Substitutions in a nanobody directed at a Ruminococcus Se/S carrier protein-like domain

Target, the putative Se/S carrier protein-like domain-containing protein from Ruminococcus: MTTTIAMPSLTHAMKGQKVLQAAGYHTQVHKTKQGNAQGCGYSLQVQAGAASVLRLLEQSAVPFLSYTEE

Starting nanobody (residues numbered sequentially along each chain): QVKLQQSGGGLVQPGGSLRLSCAASESIASAILMGWYRQAPGNQRELVATIFKNSFINYADSVKGRFTISRDNAKNTVYLQMNNLEPGDTAVYYCNLLRYDDDDDVDGYWGQGTQVTVSS

Predicted starting complex, target first:
Amino acid sequence: MTTTIAMPSLTHAMKGQKVLQAAGYHTQVHKTKQGNAQGCGYSLQVQAGAASVLRLLEQSAVPFLSYTEE
Amino acid sequence: QVKLQQSGGGLVQPGGSLRLSCAASESIASAILMGWYRQAPGNQRELVATIFKNSFINYADSVKGRFTISRDNAKNTVYLQMNNLEPGDTAVYYCNLLRYDDDDDVDGYWGQGTQVTVSS
């Protein structure tokens, strides 16, 4: 199961990656095809279900824009 | 630097129970999260159970109803009670603690690992 999370900036994506990696999640930062008004063109890809991932980001005060779970 | 000392584990028959403990060298009251992860041979490490500072608990689907995470802030210890164990639970179990450091950066700490083997 994989969760992809749109991030507000590269800085937030890097912080989110550090938080998730410190908690043992397999996490990568990707540059998306096109940045727009909703995002800066960066996302986190996490090999986990969304519930645990989003809770951790919220508890760590790392903002995110949206997510998809596959 | 937080040191996590794990205890418990071992060999048990299917249907048996074990309790894992993880004692931290510092207070756990302010930790973002404490949790248990496991890694079976040939597999990636996977989440088993986490308990957050606000006491929200998250379990992997494969262990719900059989495992219970708890903590004792006075003893700086987190526990994993594992009931009705199955051969698929065989793995090395790792304790994890996540907290902010003095600069509001995030530090993660891991215990040494303990083997749990479920075999007839």

All structures and effects on binding described here were computed from models of the interface, not measured.

1. The first mutant carried Asn58Asp in the nanobody's CDR2, where the asparagine had rested against the target's helical Ser52. The substitution was predicted to be severely damaging. No reliable pose emerged, so the contacts could not explain the loss, and the starting design remained the running best.

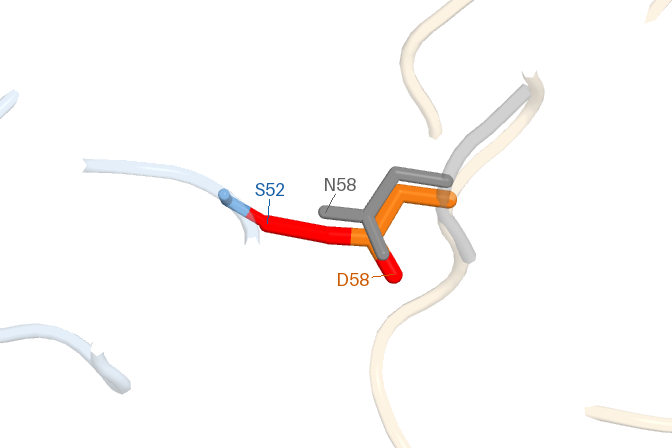
Asn58Asp beside the target's Ser52, with the old side chain in gray, the new one in orange and target residues in blue. Throughout, dashed lines are the polar contacts of just the one model drawn; the text goes by what most predictions agree on, which may be fewer bonds.

2. Leu33Phe+Asn58Gly+Tyr100Arg changed all three CDRs. Leu33 had grazed the target's Leu56, Asn58 had met its Ser52, and Tyr100 had packed on its Ser60 while hydrogen-bonding to that residue's backbone. Computed binding went down. The complex could not be modelled with confidence, and no single substitution could be blamed.

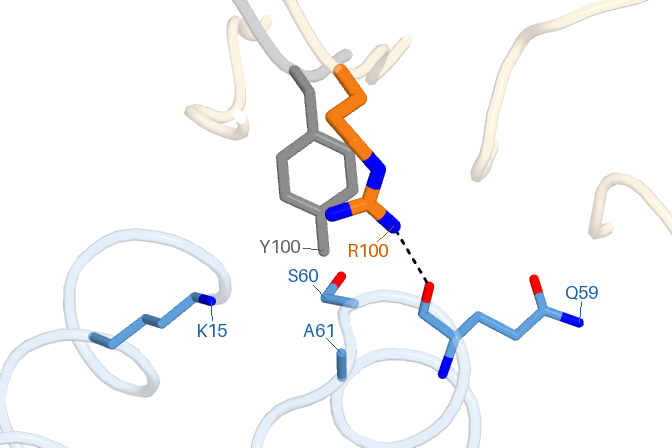
Tyr100Arg with the target's Lys15, Gln59, Ser60 and Ala61.

3. Tyr100Trp alone altered the CDR3 ring that lay on the target's Ser60. Predicted affinity fell sharply, and the binder's placement became uncertain. Tryptophan is larger and lacks tyrosine's hydroxyl, so it may have fitted poorly among the neighboring side chains of this design.

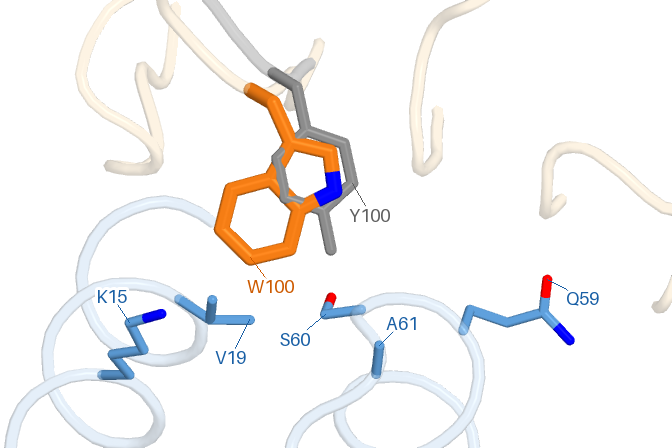
Tyr100Trp with the target's Lys15, Val19, Gln59, Ser60 and Ala61.

4. Next came Phe56Ser+Tyr100Ala+Gly108Asn. Phe56 in CDR2 had leaned on the target's Arg55, while in CDR3 Tyr100 had engaged its Ser60 and Gly108 had brushed its Ala22. The combination was predicted to weaken binding greatly, and gave no dependable pose. Removing two aromatic rings plausibly cost packing surface, though crowding at position 108 could also have contributed.

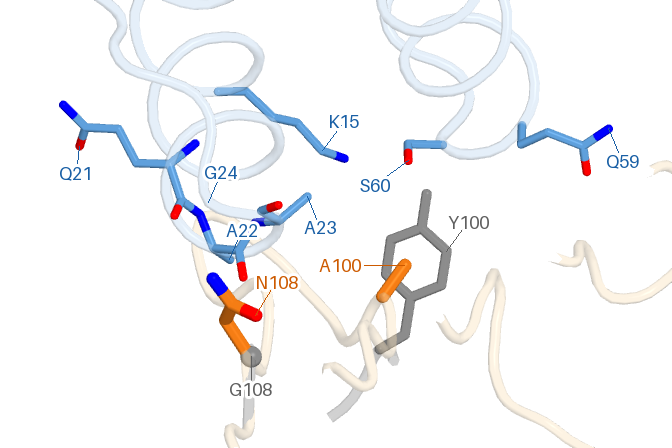
Tyr100Ala and Gly108Asn, laid onto the earlier pose, near the target's Ala22, Ala23, Gln59 and Ser60.

5. In Phe52Ile+Asn96Arg+Gly108Lys, the CDR2 residue being replaced had covered the target's Arg55, Leu56 and Gln59. In CDR3, Asn96 had hydrogen-bonded to the backbone of the target's Ala22, which Gly108 only skimmed. Computed binding dropped steeply, with no clear binding mode. Long, positively charged side chains may have been hard to accommodate against this small, nonpolar alanine.

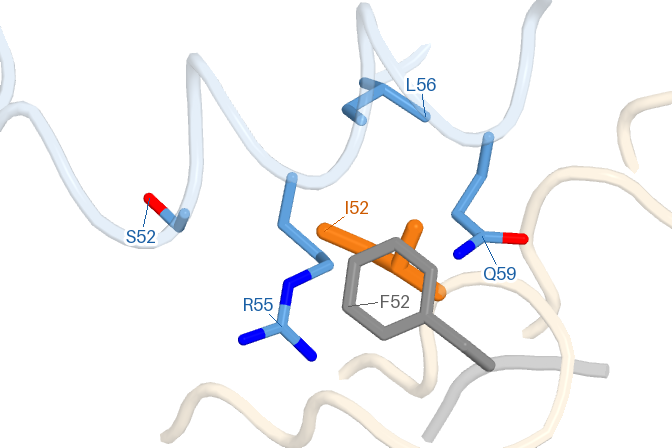
Phe52Ile with the target's Ser52, Arg55, Leu56 and Gln59.

6. Phe52Met+Leu98Lys+Tyr100Thr replaced the rings that sat on the target's Arg55-to-Ser60 stretch, along with the CDR3 leucine that had touched its Ala22, Ala23 and Leu56. This was predicted to be highly damaging. The pose was unresolved, but burying a lysine in that hydrophobic patch would probably be costly. The starting design was still the running best.

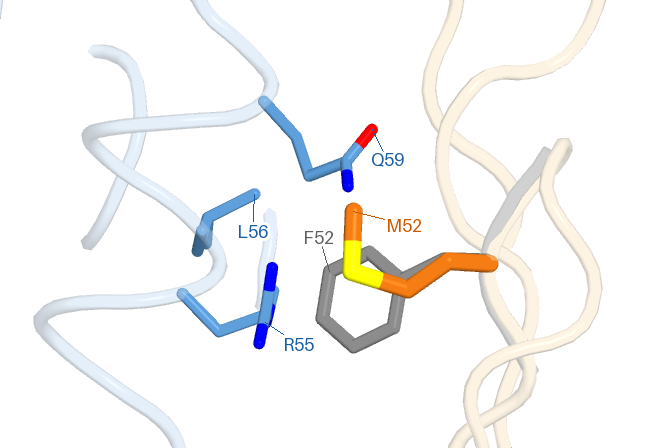
Phe52Met, laid onto the earlier pose, with the target's Arg55, Leu56 and Gln59.

7. Asn58Asp+Leu98Val+Tyr100Trp revisited the binder positions facing the target's Ser52, its Ala22/Ala23/Leu56 patch and its Ser60, respectively. Predicted affinity rose, and this mutant became the running best. Asp58 hydrogen-bonded to the target's Ser52, and Trp100 spread over its Ser60 and Ala61. Val98 kept the alanines but no longer reached the target's Leu56. The binder's Leu33 now packed on Leu56 and Ala23, while its Phe52 lost contact with Gln59. Asn58Asp and Tyr100Trp had each been predicted to be damaging alone, so the substitutions apparently depended on one another. Perhaps the shorter valine let the interface settle differently.

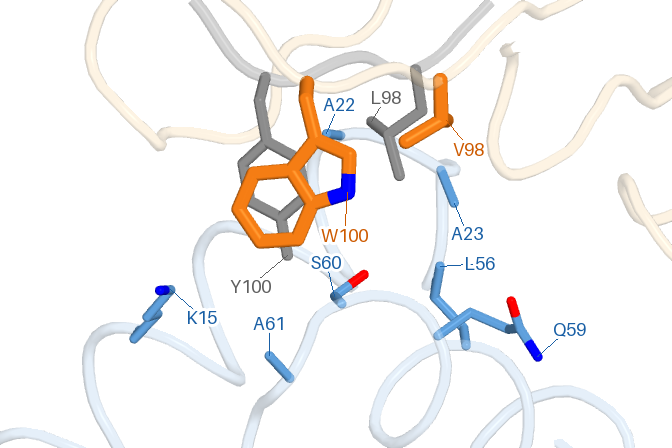
Tyr100Trp and Leu98Val with the target's Ala22, Ala23, Leu56, Ser60 and Ala61.

8. Asp104Gly removed a side chain from the acidic run in CDR3, where it had only fleetingly met the target's Lys15. It was predicted to strengthen binding greatly and was carried forward. The glycine made no lasting contact, but the binder's Ile32 gained packing on the target's Gln59, and its Val106 on Ser60. The benefit was probably indirect: more backbone freedom, or less repulsion among neighboring aspartates, may have helped the loop lie against the target.

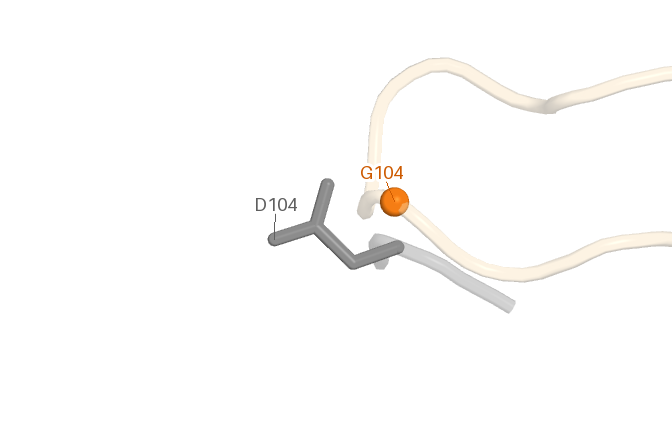
Asp104Gly, with no target residue close enough to be drawn.

9. Val98Ala trimmed the CDR3 side chain that sat on the target's Ala23. Computed binding went far down, and no trustworthy pose remained. Alanine was likely too small to fill the space opposite an equally small target residue.

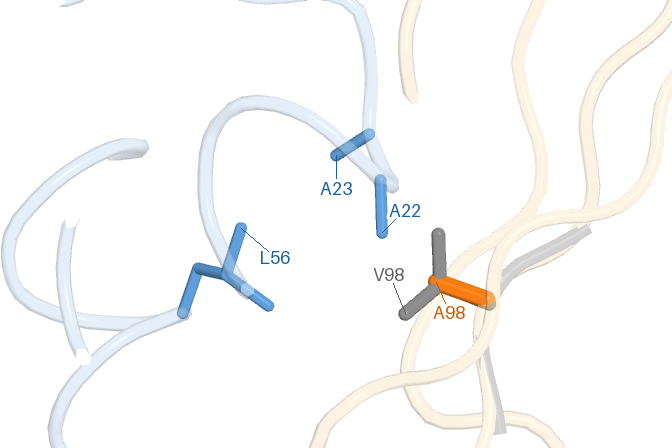
Val98Ala, laid onto the earlier pose, with the target's Ala22, Ala23 and Leu56.

10. Phe56Leu+Val106Leu+Asp107Ile put aliphatic residues at three sites. Phe56 had lain across the target's Ala51, Ser52 and Arg55, Val106 had bridged its Val19 and Ser60, and Asp107 had been at the edge of its Ala22. A large fall in affinity was predicted. Without a firm pose the cause stayed unclear, although hydrophobic character alone was evidently not enough.

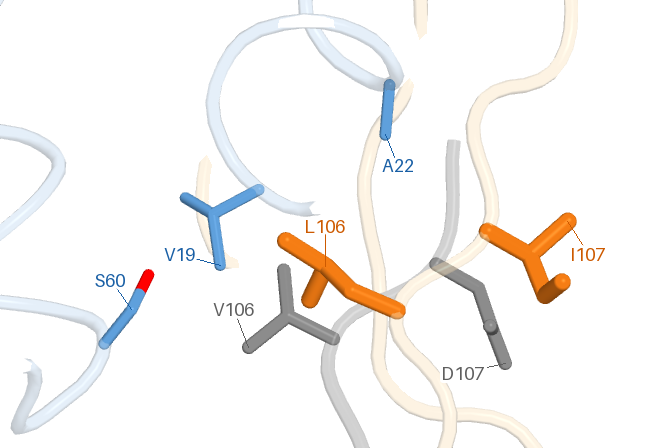
Val106Leu and Asp107Ile with the target's Val19, Ala22 and Ser60.

11. Leu33Ile+Phe56Ala+Val106Ala reshaped the CDR1 leucine on the target's Ala23 and Leu56, and shortened the side chains on its Ala51/Ser52/Arg55 and Val19/Ser60 patches. The mutant was predicted to weaken binding substantially. Ile33 kept only the target's Leu56, Ala56 kept only Arg55, and Ala106 slid from Ser60 toward Lys18. The binder's framework also lost packing on Ala23 and contact with His26. New CDR2 contacts, including a salt bridge from Asp58 to the target's Arg55, apparently could not make up for the lost packing.

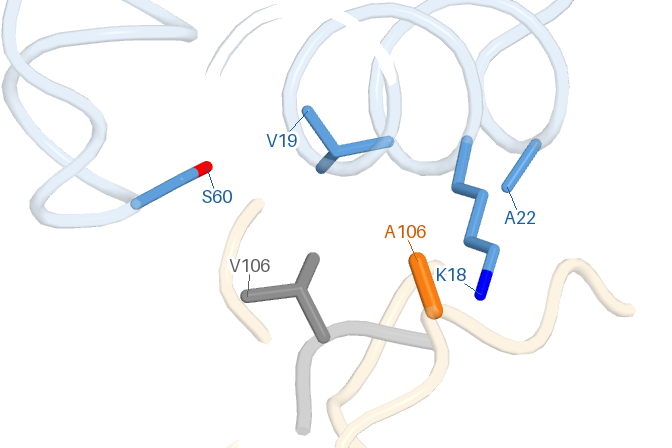
Val106Ala with the target's Lys18, Val19, Ala22 and Ser60.

12. Phe56Asn+Asp58Arg+Trp100Tyr changed the CDR2 pair on the target's Ala51, Ser52 and Arg55. It also replaced the tryptophan that had covered the target's Ser60 and Ala61 and hydrogen-bonded to the backbone of its Gln59. Predicted affinity plunged, and the docking was ambiguous. An arginine near the target's Arg55 may have been repelled, but the other two substitutions could have mattered as much.

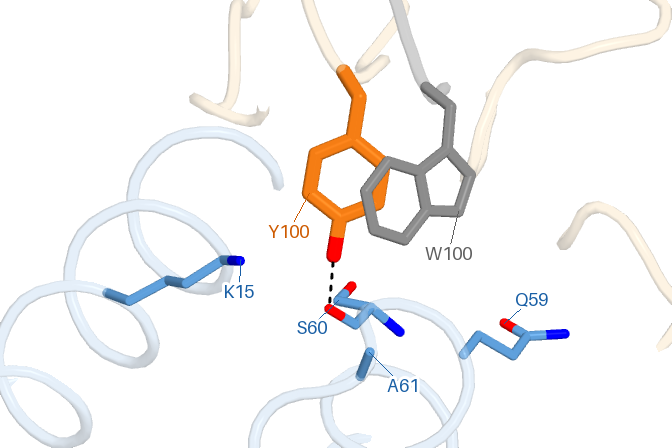
Trp100Tyr with the target's Lys15, Gln59, Ser60 and Ala61.

13. Asn54Asp added a negative charge at a CDR2 position that had made no persistent target contact. It was predicted to be advantageous, giving a new running best. Asp54 formed a salt bridge with the target's Arg55. Since aspartate is about the size of asparagine, it probably supplied this attraction without disturbing the nearby phenylalanines.

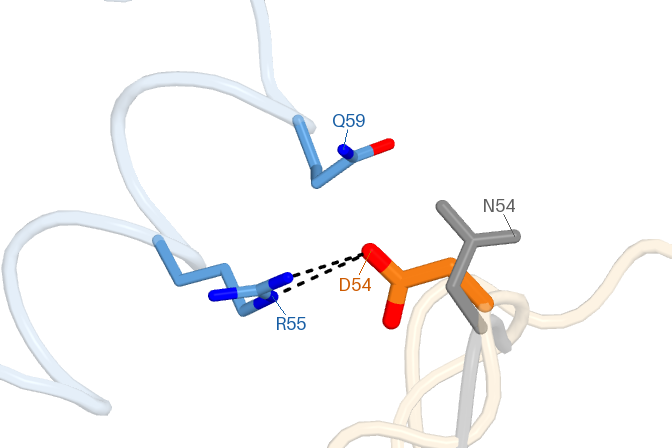
Asn54Asp with the target's Arg55 and Gln59.

14. Gly108Ser introduced a small polar side chain where CDR3 had passed lightly over the target's Ala22. Computed binding went down markedly. Ser108 packed on Ala22 and hydrogen-bonded to its backbone, but the binder's Asn96 lost its own bond to that backbone. Trp100 also let go of the target's Gln59 and Ala61. The serine seemed to compete with an existing bond and shift the loop, so a new contact came at a net cost.

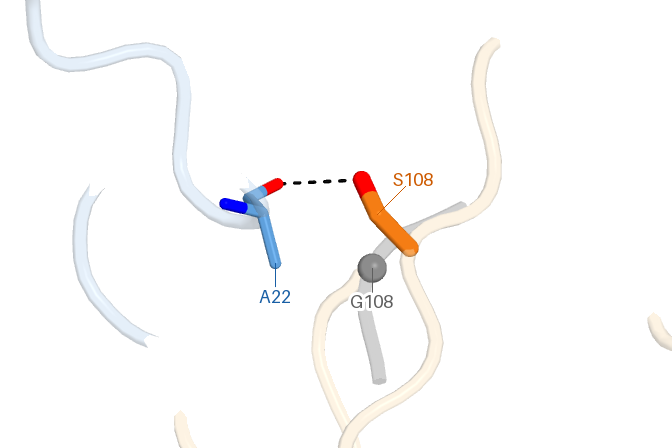
Gly108Ser with the target's Ala22.

15. Thr50Ser removed a methyl group from a CDR2 residue on the fringe of the target's Tyr25 and Ser52. The substitution was predicted to be tolerated, with essentially no change, and the running best kept its threonine. Ser50 still grazed the target's Ser52, while the binder's Leu33 lost packing on Ala23 and its Phe56 on Ala51. The methyl group and those contacts presumably contributed little.

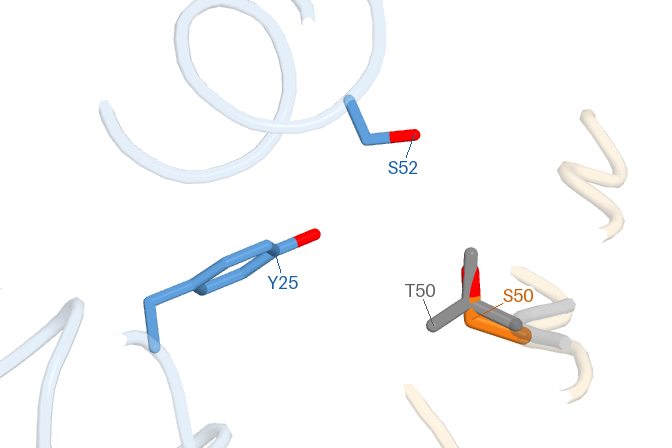
Thr50Ser with the target's Tyr25 and Ser52.

16. Phe56Tyr+Asn96Gln+Val106Phe enlarged three side chains. Phe56 had touched the target's Ala51 and Arg55, Asn96 its Ala23 and the backbone of Ala22, and Val106 its Val19 and Ser60. Together they were predicted to be strongly damaging. No convincing pose was found, and extra bulk may have held the binder off the target's helices.

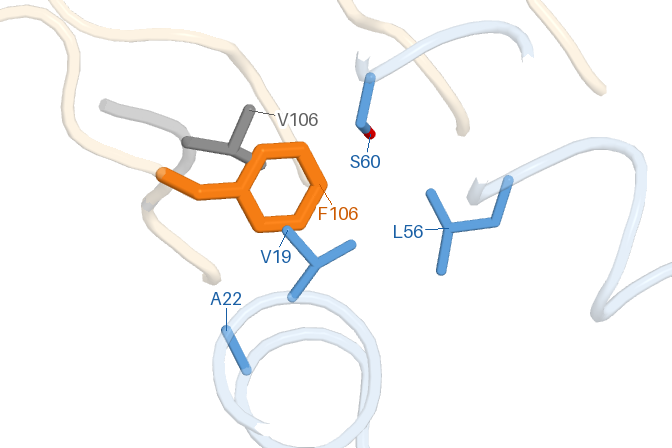
Val106Phe with the target's Val19, Ala22, Leu56 and Ser60.

17. Phe52Met+Phe56Leu+Val98Ile replaced the CDR2 rings that together covered the target's Ala51, Ser52, Arg55 and Leu56, and lengthened the valine on its Ala23. Predicted affinity fell a long way. Met52 traded the target's Ser52 for Gln59, Leu56 of the binder retained only Arg55, and Ile98 added Ala22. Trp100 reached the target's Lys15, but the binder's Leu33 and Asn96 came off Ala23, and its Asp58 no longer packed on Ser52. Flat rings may have suited this helix better, or the isoleucine may have displaced its neighbors.

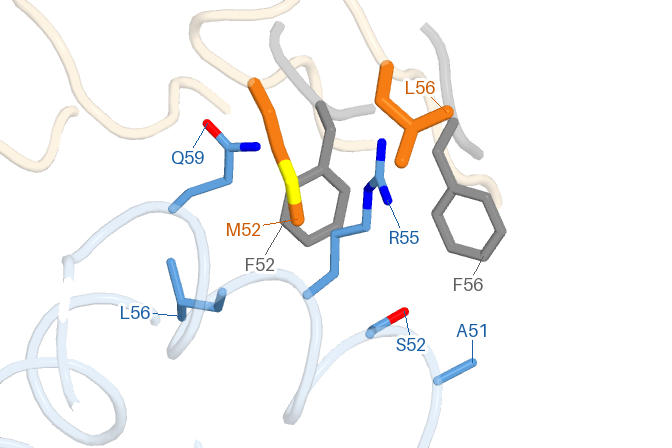
Phe52Met and Phe56Leu with the target's Ala51, Ser52, Arg55, Leu56 and Gln59.

The best design overall was mutant 13, which carried Asn54Asp+Asn58Asp+Leu98Val+Tyr100Trp+Asp104Gly. Its interface was modelled with confidence, and its predicted binding was far stronger than that of the starting nanobody.

Final sequence: QVKLQQSGGGLVQPGGSLRLSCAASESIASAILMGWYRQAPGNQRELVATIFKDSFIDYADSVKGRFTISRDNAKNTVYLQMNNLEPGDTAVYYCNLVRWDDDGDVDGYWGQGTQVTVSS

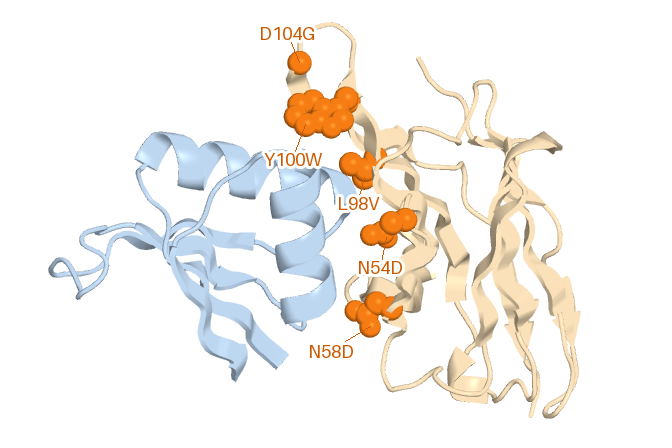
The final complex, with the target in pale blue, the binder in pale orange and the side chains that differ from the start as orange spheres.

On this target, the predictions favored close, mostly hydrophobic packing across two helical stretches. Around the target's Ala22, Ala23 and Leu56, that meant the binder's Leu33 and a medium-sized side chain at 98, with valine preferred over alanine. Asn96 and framework Tyr37 supplied backbone hydrogen bonds, and Trp110 added packing. Val106 spanned the target's Val19 and Ser60, and Trp100 covered Ser60 and Ala61, though it was favored only in company with Val98 and Asp58.

The target's Ala51-to-Leu56 stretch was best matched by phenylalanines at binder positions 52 and 56, although these were only ever replaced in combinations. Aspartates served at the edges: Asp54 paired with the target's Arg55, Asp58 with Ser52, and Asp105 with Lys18. The predictions also favored glycine at CDR3 positions 104 and 108. They argued against shrinking Val98 or adding a side chain at 108 and, less directly, against removing the aromatic rings or placing bulky or positively charged residues opposite the target's alanines.